Recognition of a Dermacoccus Aha1-like domain by a helical minibinder

A site that mixes exposed hydrocarbon with charged groups poses a chemical problem: a partner must cover the nonpolar surface without stranding the charges beside it. The target here, an Activator of Hsp90 ATPase homologue 1/2-like C-terminal domain-containing protein from Dermacoccus, offered such a site, with aromatic and aliphatic side chains bordered by arginine-rich loops.

Target sequence: MDKITLTHDVPVPPAAAFYLFVGEIGKWWPPLQTPDPARHAGVVIEARPGGTVSFRIGGEDRAWGEVVSVDLRSSIVFDCWRRGEHRHPSRVSVRFSDSEWGTRVTFEHDGWDDDNAGARARYGDWPLILAEFVAHTRRHARGIRVAARDPRGVA

Starting binder, 66 residues: PRGLTPEEKEEIRYLKQIMEDSQKEVQAIVASGDTSAAAQQRIKDLYTEIRIAHFYIRVIRARAAQ

The predicted pose of the binder on its target:
Amino acid sequence: MDKITLTHDVPVPPAAAFYLFVGEIGKWWPPLQTPDPARHAGVVIEARPGGTVSFRIGGEDRAWGEVVSVDLRSSIVFDCWRRGEHRHPSRVSVRFSDSEWGTRVTFEHDGWDDDNAGARARYGDWPLILAEFVAHTRRHARGIRVAARDPRGVA
Amino acid sequence: PRGLTPEEKEEIRYLKQIMEDSQKEVQAIVASGDTSAAAQQRIKDLYTEIRIAHFYIRVIRARAAQ
Repeated sequence: MDKITLTHDVPVPPAAAFYLFVGEIGKWWPPLQTPDPARHAGVVIEARPGGTVSFRIGGEDRAWGEVVSVDLRSSIVFDCWRRGEHRHPSRVSVRFSDSEWGTRVTFEHDGWDDDNAGARARYGDWPLILAEFVAHTRRHARGIRVAARDPRGVA
Repeated sequence: PRGLTPEEKEEIRYLKQIMEDSQKEVQAIVASGDTSAAAQQRIKDLYTEIRIAHFYIRVIRARAAQ
């Protein structure tokens, strides 16, 4: 089964792209791409190993992923069951690398096998979802320069 | 915050400095009475910088506490 791969160039530095993806996912995630759009209240990533990826629906969280690893400013990997594959999770990887005018964002969704193939068929919405992320980065390009710099002398 | 490496401590110190400098600049613009479009945009940018710095401090500390 084919890995889903999406690549976008966004006009912010990698540390800002990571923040906008992870820290502001609830601001850009399209409401119609949630289980209950009428009651949708947010999307949250707890950016640490074992942290949850969840929708906030009404006053409650509904987990659809679990963070496997975080390489701060550079990548996040999480197990995913957004389409009901909780027993046989798939895996999402998002990488943020330098590009000429900002960041190359590489989104990959894999971990497909016979036990979750039905869910794979229901993940055609990632291009629409990531288009909203890209638009979000473009709205913030002017405001994200200083704090998003890589403090190279520390690493 | 327990379990912070020397590199993580230095990173948090840097991020706190960004927040402090940004907050001081917002206060200075407000105190100057400059309400121009350029001043308003600068304040918005400074608050964005503060939010980014605050986010990274939280993530670094949360990871170190595991």

All structures and outcomes came from computation, and none from experiment. The binder presented mainly its second helix, laying I52, F55, Y56 and V59 across the target's surface around F18, Y19 and L72. Each variant was made from, and compared with, the best design up to that point, called the template. All swaps were in the binder.

1. Introducing R51D/V59A gave a large decline in predicted binding, and the variant could not be placed reliably on the target. In the template, binder R51 formed a salt bridge with target E24, close to target K27, while binder V59 rested against target A47 and L72. Aspartate may have been repelled by E24, and alanine would have covered less nonpolar surface, but the two effects could not be separated.

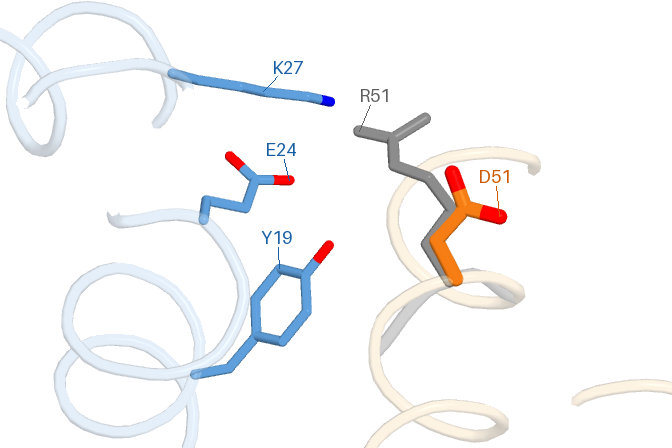
R51D laid onto the template's pose near target Y19, E24 and K27, with the old side chain gray, the new one orange and target residues blue. Each close-up shows one of several predicted models, with close polar atoms joined by dashes; a bond that most other predictions lack is treated as absent in the text.

2. Predicted affinity for R51Q/F55H fell far below that of the template, again without a dependable pose. Binder F55 had lain across F18, Y19, V22 and G23 of a target helix, where glycine's lack of a side chain leaves room for a flat ring. Histidine is smaller and more polar and probably suited this patch poorly, although glutamine also removed the charge at position 51.

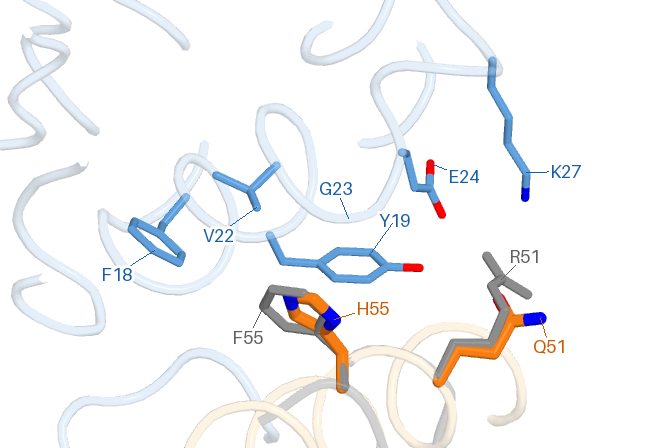
R51Q/F55H laid onto the template's pose beside target F18, Y19, V22, G23, E24 and K27.

3. Putting S22H/D45N into the binder raised its predicted affinity. Position 22, in the first helix, made no lasting target contact as either residue. In the second helix, D45 had only leaned against target G143, whereas N45 also reached target I144 and hydrogen-bonded to the backbone of target R142. An amide can donate a hydrogen bond to a backbone carbonyl, as a carboxylate cannot, making D45N the likelier contributor. Both swaps entered the template.

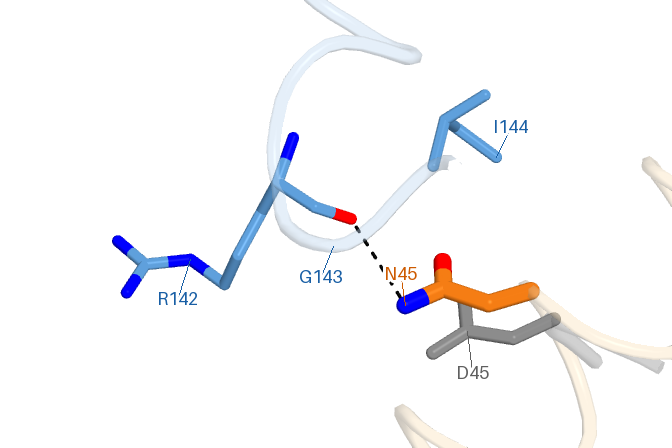
D45N beside target R142, G143 and I144.

4. When E11D/I60V was modeled, the complex was strongly destabilized and its arrangement became uncertain. Binder E11, in the first helix, had formed a salt bridge with target R73 and touched P151, while binder I60 merely grazed target L72. Each swap removed one carbon and kept the residue's character. The shorter acid may have failed to reach R73, though a cost from valine could not be excluded.

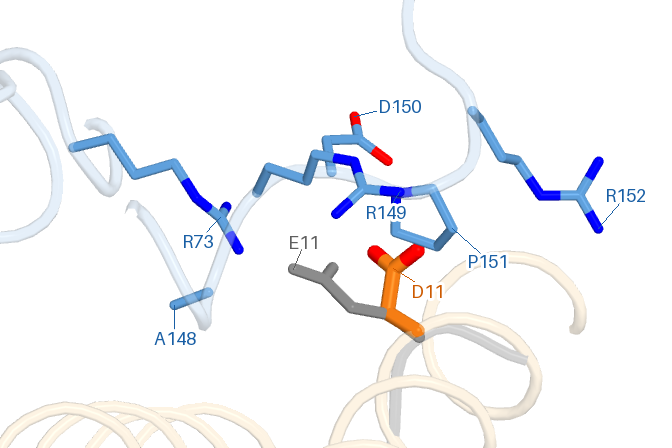
E11D laid onto the template's pose near target R73, D150 and P151.

5. With N45E/E49I came a decline in predicted binding and a shifted pose. Binder E45 touched only target G143, giving up the hydrogen bond to R142. Binder I49 kept contact with target A147 but lost the glutamate's hydrogen bond to the R145 backbone. New contacts with the target's tail, including a hydrogen bond from binder Y14 to D150, apparently did not compensate for the lost polar anchors.

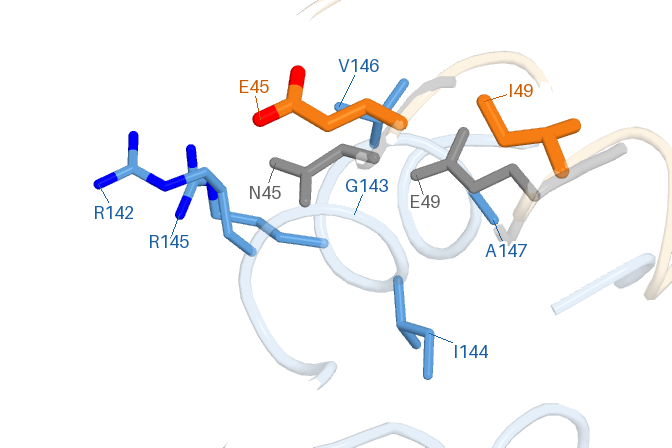
N45E/E49I along target residues R142 to A147.

6. For L15I alone, predicted affinity dropped below the template's. Both isomers touched target A148 from the binder's first helix, and the only other change, binder E11 parting from the like-charged target D150, should not have hurt. The contacts thus left the result unexplained. Isoleucine, branched next to the backbone, may have fitted the helix less comfortably.

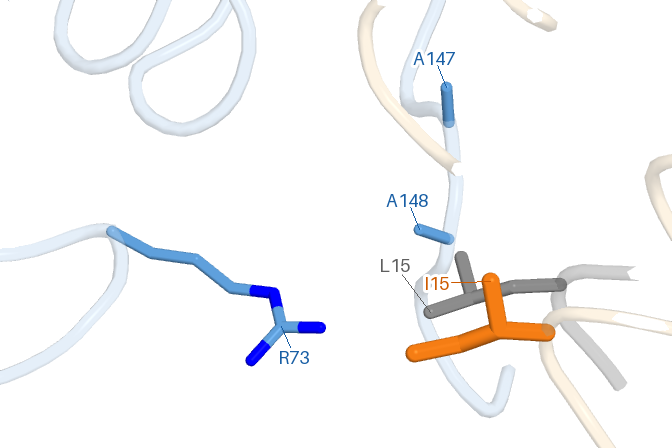
L15I near target R73, A147 and A148.

7. Introducing Y14E/T48L increased the binder's predicted affinity. Binder T48 had touched only target I144, whereas L48 also reached target Y19 and H140, spanning the helix and the C-terminal region with a nonpolar side chain. Binder Y14 had rested against target R149 and P151, and E14 found no consistent partner in this model. Added burial by leucine was a plausible explanation, but neither swap was tested alone. Both were carried forward.

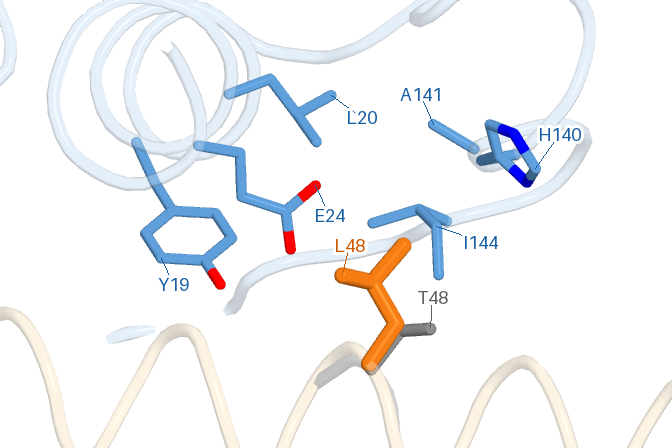
T48L among target Y19, L20, E24, H140, A141 and I144.

8. Modeling E14S/I18A left the stability of the complex essentially unchanged. Binder position 14 had no persistent contact before or after, and alanine gave up only the faint touch of binder I18 on target A147. These first-helix side chains seemed to contribute little, and the template was retained.

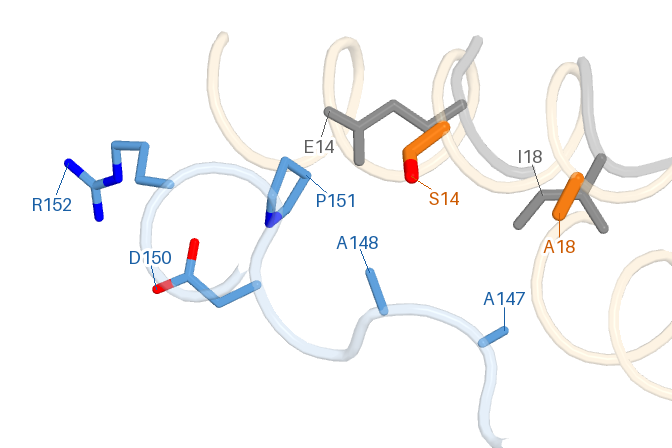
E14S/I18A near target A147, A148, D150, P151 and R152.

9. The pair L48T/Y56L produced no appreciable shift in predicted binding. Binder T48 again reached only target I144. Binder L56 still met target F18, L72 and R73, but lost the tyrosine's contact with A15 and its hydrogen bond to that residue's backbone. The salt bridge from binder R51 also disappeared. New contacts, including binder I52 with target A15 and binder A62 with target R48, may have offset these losses. Neither L48 nor Y56 appeared indispensable, but the template stood.

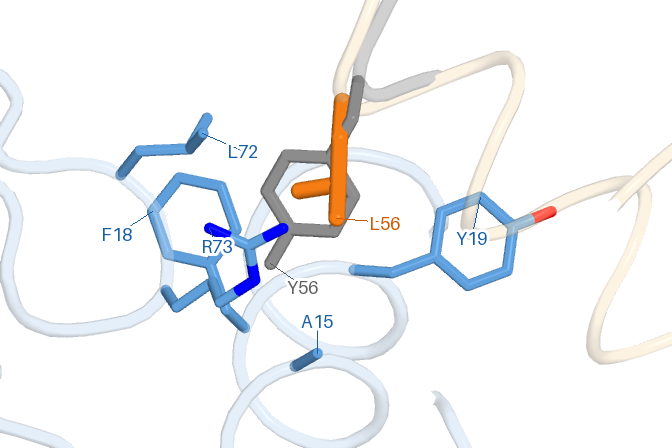
Y56L among target A15, F18, Y19, L72 and R73.

10. Predicted affinity for F55L/A62V declined steeply from the template, and no trustworthy pose emerged. Leucine kept binder position 55 hydrophobic but lacked the broad face that had covered target F18, Y19, V22 and G23, so shape may have mattered as well as polarity. Binder A62 had only brushed target R48, yet valine, which favors helices less than alanine, could have shared the blame.

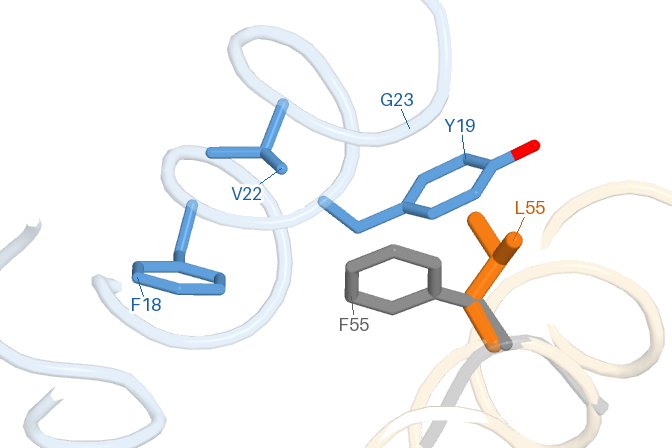
F55L laid onto the template's pose over target F18, Y19, V22 and G23.

11. Introducing K9R/Y56R sharply lowered predicted affinity and moved the binder on the target. Binder position 9 stayed clear of the interface. Binder R56 kept contact with target L72, lost A15 and F18, and brought its positive charge close to target R73. Since leucine had been accommodated here, the likely cause was a cation in a largely nonpolar site bordered by another cation.

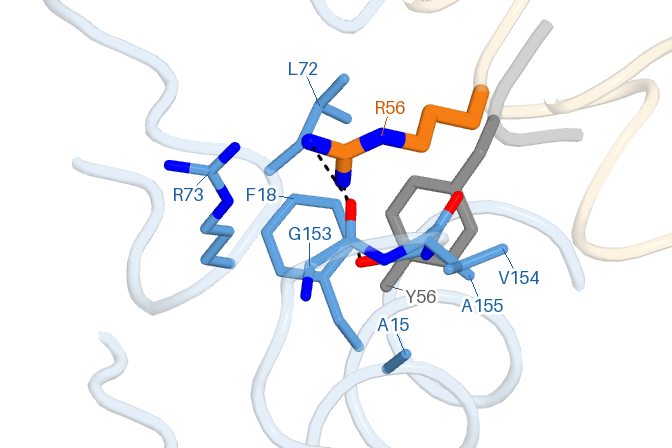
Y56R near target A15, F18, L72 and R73.

12. When R51T/V59F was modeled, the complex was greatly destabilized, with no well-defined pose. Threonine could not reproduce the salt bridge from binder R51 to target E24, and phenylalanine may have been too bulky for the place binder V59 filled against target A47 and L72. As in variant 1, both positions changed together, so their contributions stayed entangled.

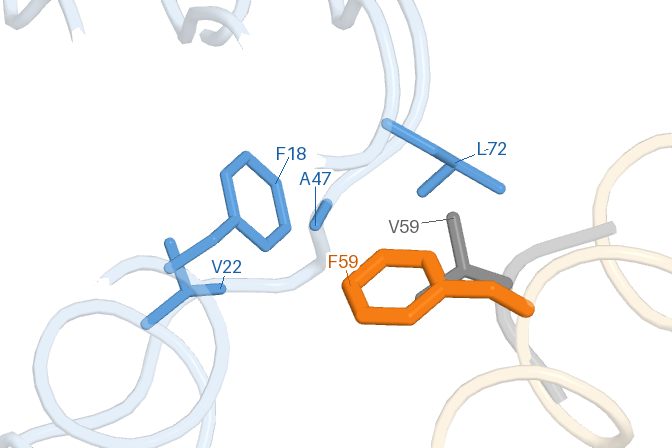
V59F near target F18, V22, A47 and L72.

13. The single swap R51K brought little change in predicted binding, and the template was kept. Binder K51 remained near target K27 but made no salt bridge with E24, and binder L48 lost touch with target Y19. As in variant 9, the bridge proved dispensable in the model. The earlier losses with aspartate, glutamine and threonine may therefore have reflected a need for a long, positive side chain, or simply the accompanying swaps at positions 55 and 59.

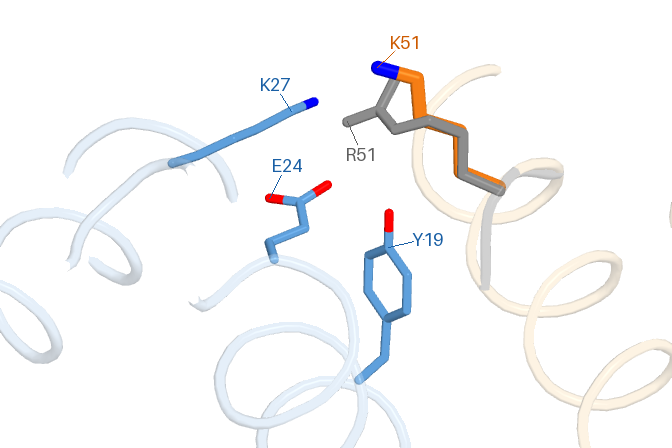
R51K beside target Y19, E24 and K27.

14. Predicted affinity for R63L showed an improvement over the template. Near the end of the binder's second helix, R63 had touched target L72, whereas L63 lay against target V70 and R48. Leucine can pair with both a valine and the hydrocarbon stem of an arginine, and it probably also helped by removing positive charge from an arginine-rich neighborhood. The gain belonged to this swap alone, which joined the template.

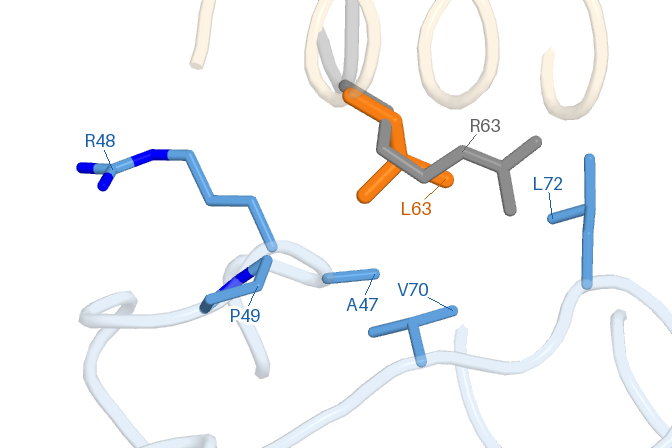
R63L among target A47, R48, P49, V70 and L72.

15. Placing I52S/F55Y in the binder reduced its predicted affinity. Binder I52 had touched target A16 and Y19, and serine retained only Y19. Binder Y55 stayed over target Y19 and G23 but lost F18 and V22, perhaps because its hydroxyl resisted burial there. Both swaps made the center of the interface more polar, and a new contact between binder Y56 and target Y19 did not make up the difference.

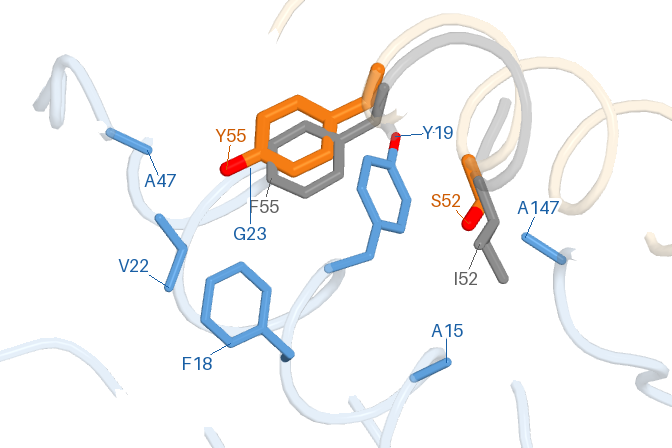
I52S/F55Y near target A15, F18, Y19, V22 and G23.

16. Modeling L48P/Y56F destabilized the complex and altered the pose. Binder F56 kept the tyrosine's neighbors but could not hydrogen-bond to the backbone of target A15. Binder P48 touched target H140 and I144 while losing Y19 and A141, and binder N45 lost its hydrogen bond to target R142. Because variant 9 had tolerated losing the A15 bond, distortion of the helix by proline was the more likely cause.

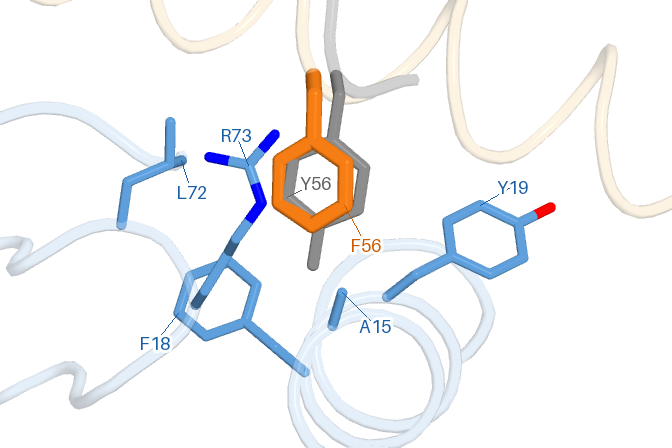
Y56F among target A15, F18, Y19, L72 and R73.

The best design overall was variant 14, which carried Y14E/S22H/D45N/T48L/R63L and had far better predicted binding than the start. Its interface was modeled with confidence and included a salt bridge between binder E14 and target R149 that had not been evident when the swap was introduced.

Final binder: PRGLTPEEKEEIRELKQIMEDHQKEVQAIVASGDTSAAAQQRIKNLYLEIRIAHFYIRVIRALAAQ

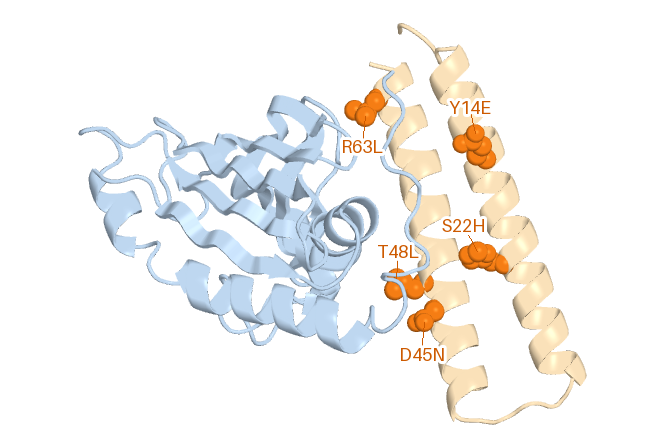
The final complex, with the target pale blue, the binder pale orange and side chains that differ from the start shown as orange spheres.

For this target, the predictions favored a helix with a continuous nonpolar face. At its center were binder F55, a plain aromatic ring over target F18, Y19, V22 and G23, and the aliphatic I52 and V59. Position 56 accepted tyrosine or, in one combination, leucine. Leucines extended the face at 48, toward target Y19 and I144, and at 63, toward target R48 and V70, the latter being the only gain traced to a single swap. At the rim, the models favored binder N45 as a hydrogen-bonding amide, E11 as a long acid facing target R73, and arginine or lysine at 51.

The predictions argued against positive charge at binder positions 56 and 63, isoleucine at 15, proline within the binding helix, polar replacements in the central patch and large changes of size at 59. Most of these preferences rested on paired swaps, and so described combinations more securely than individual residues.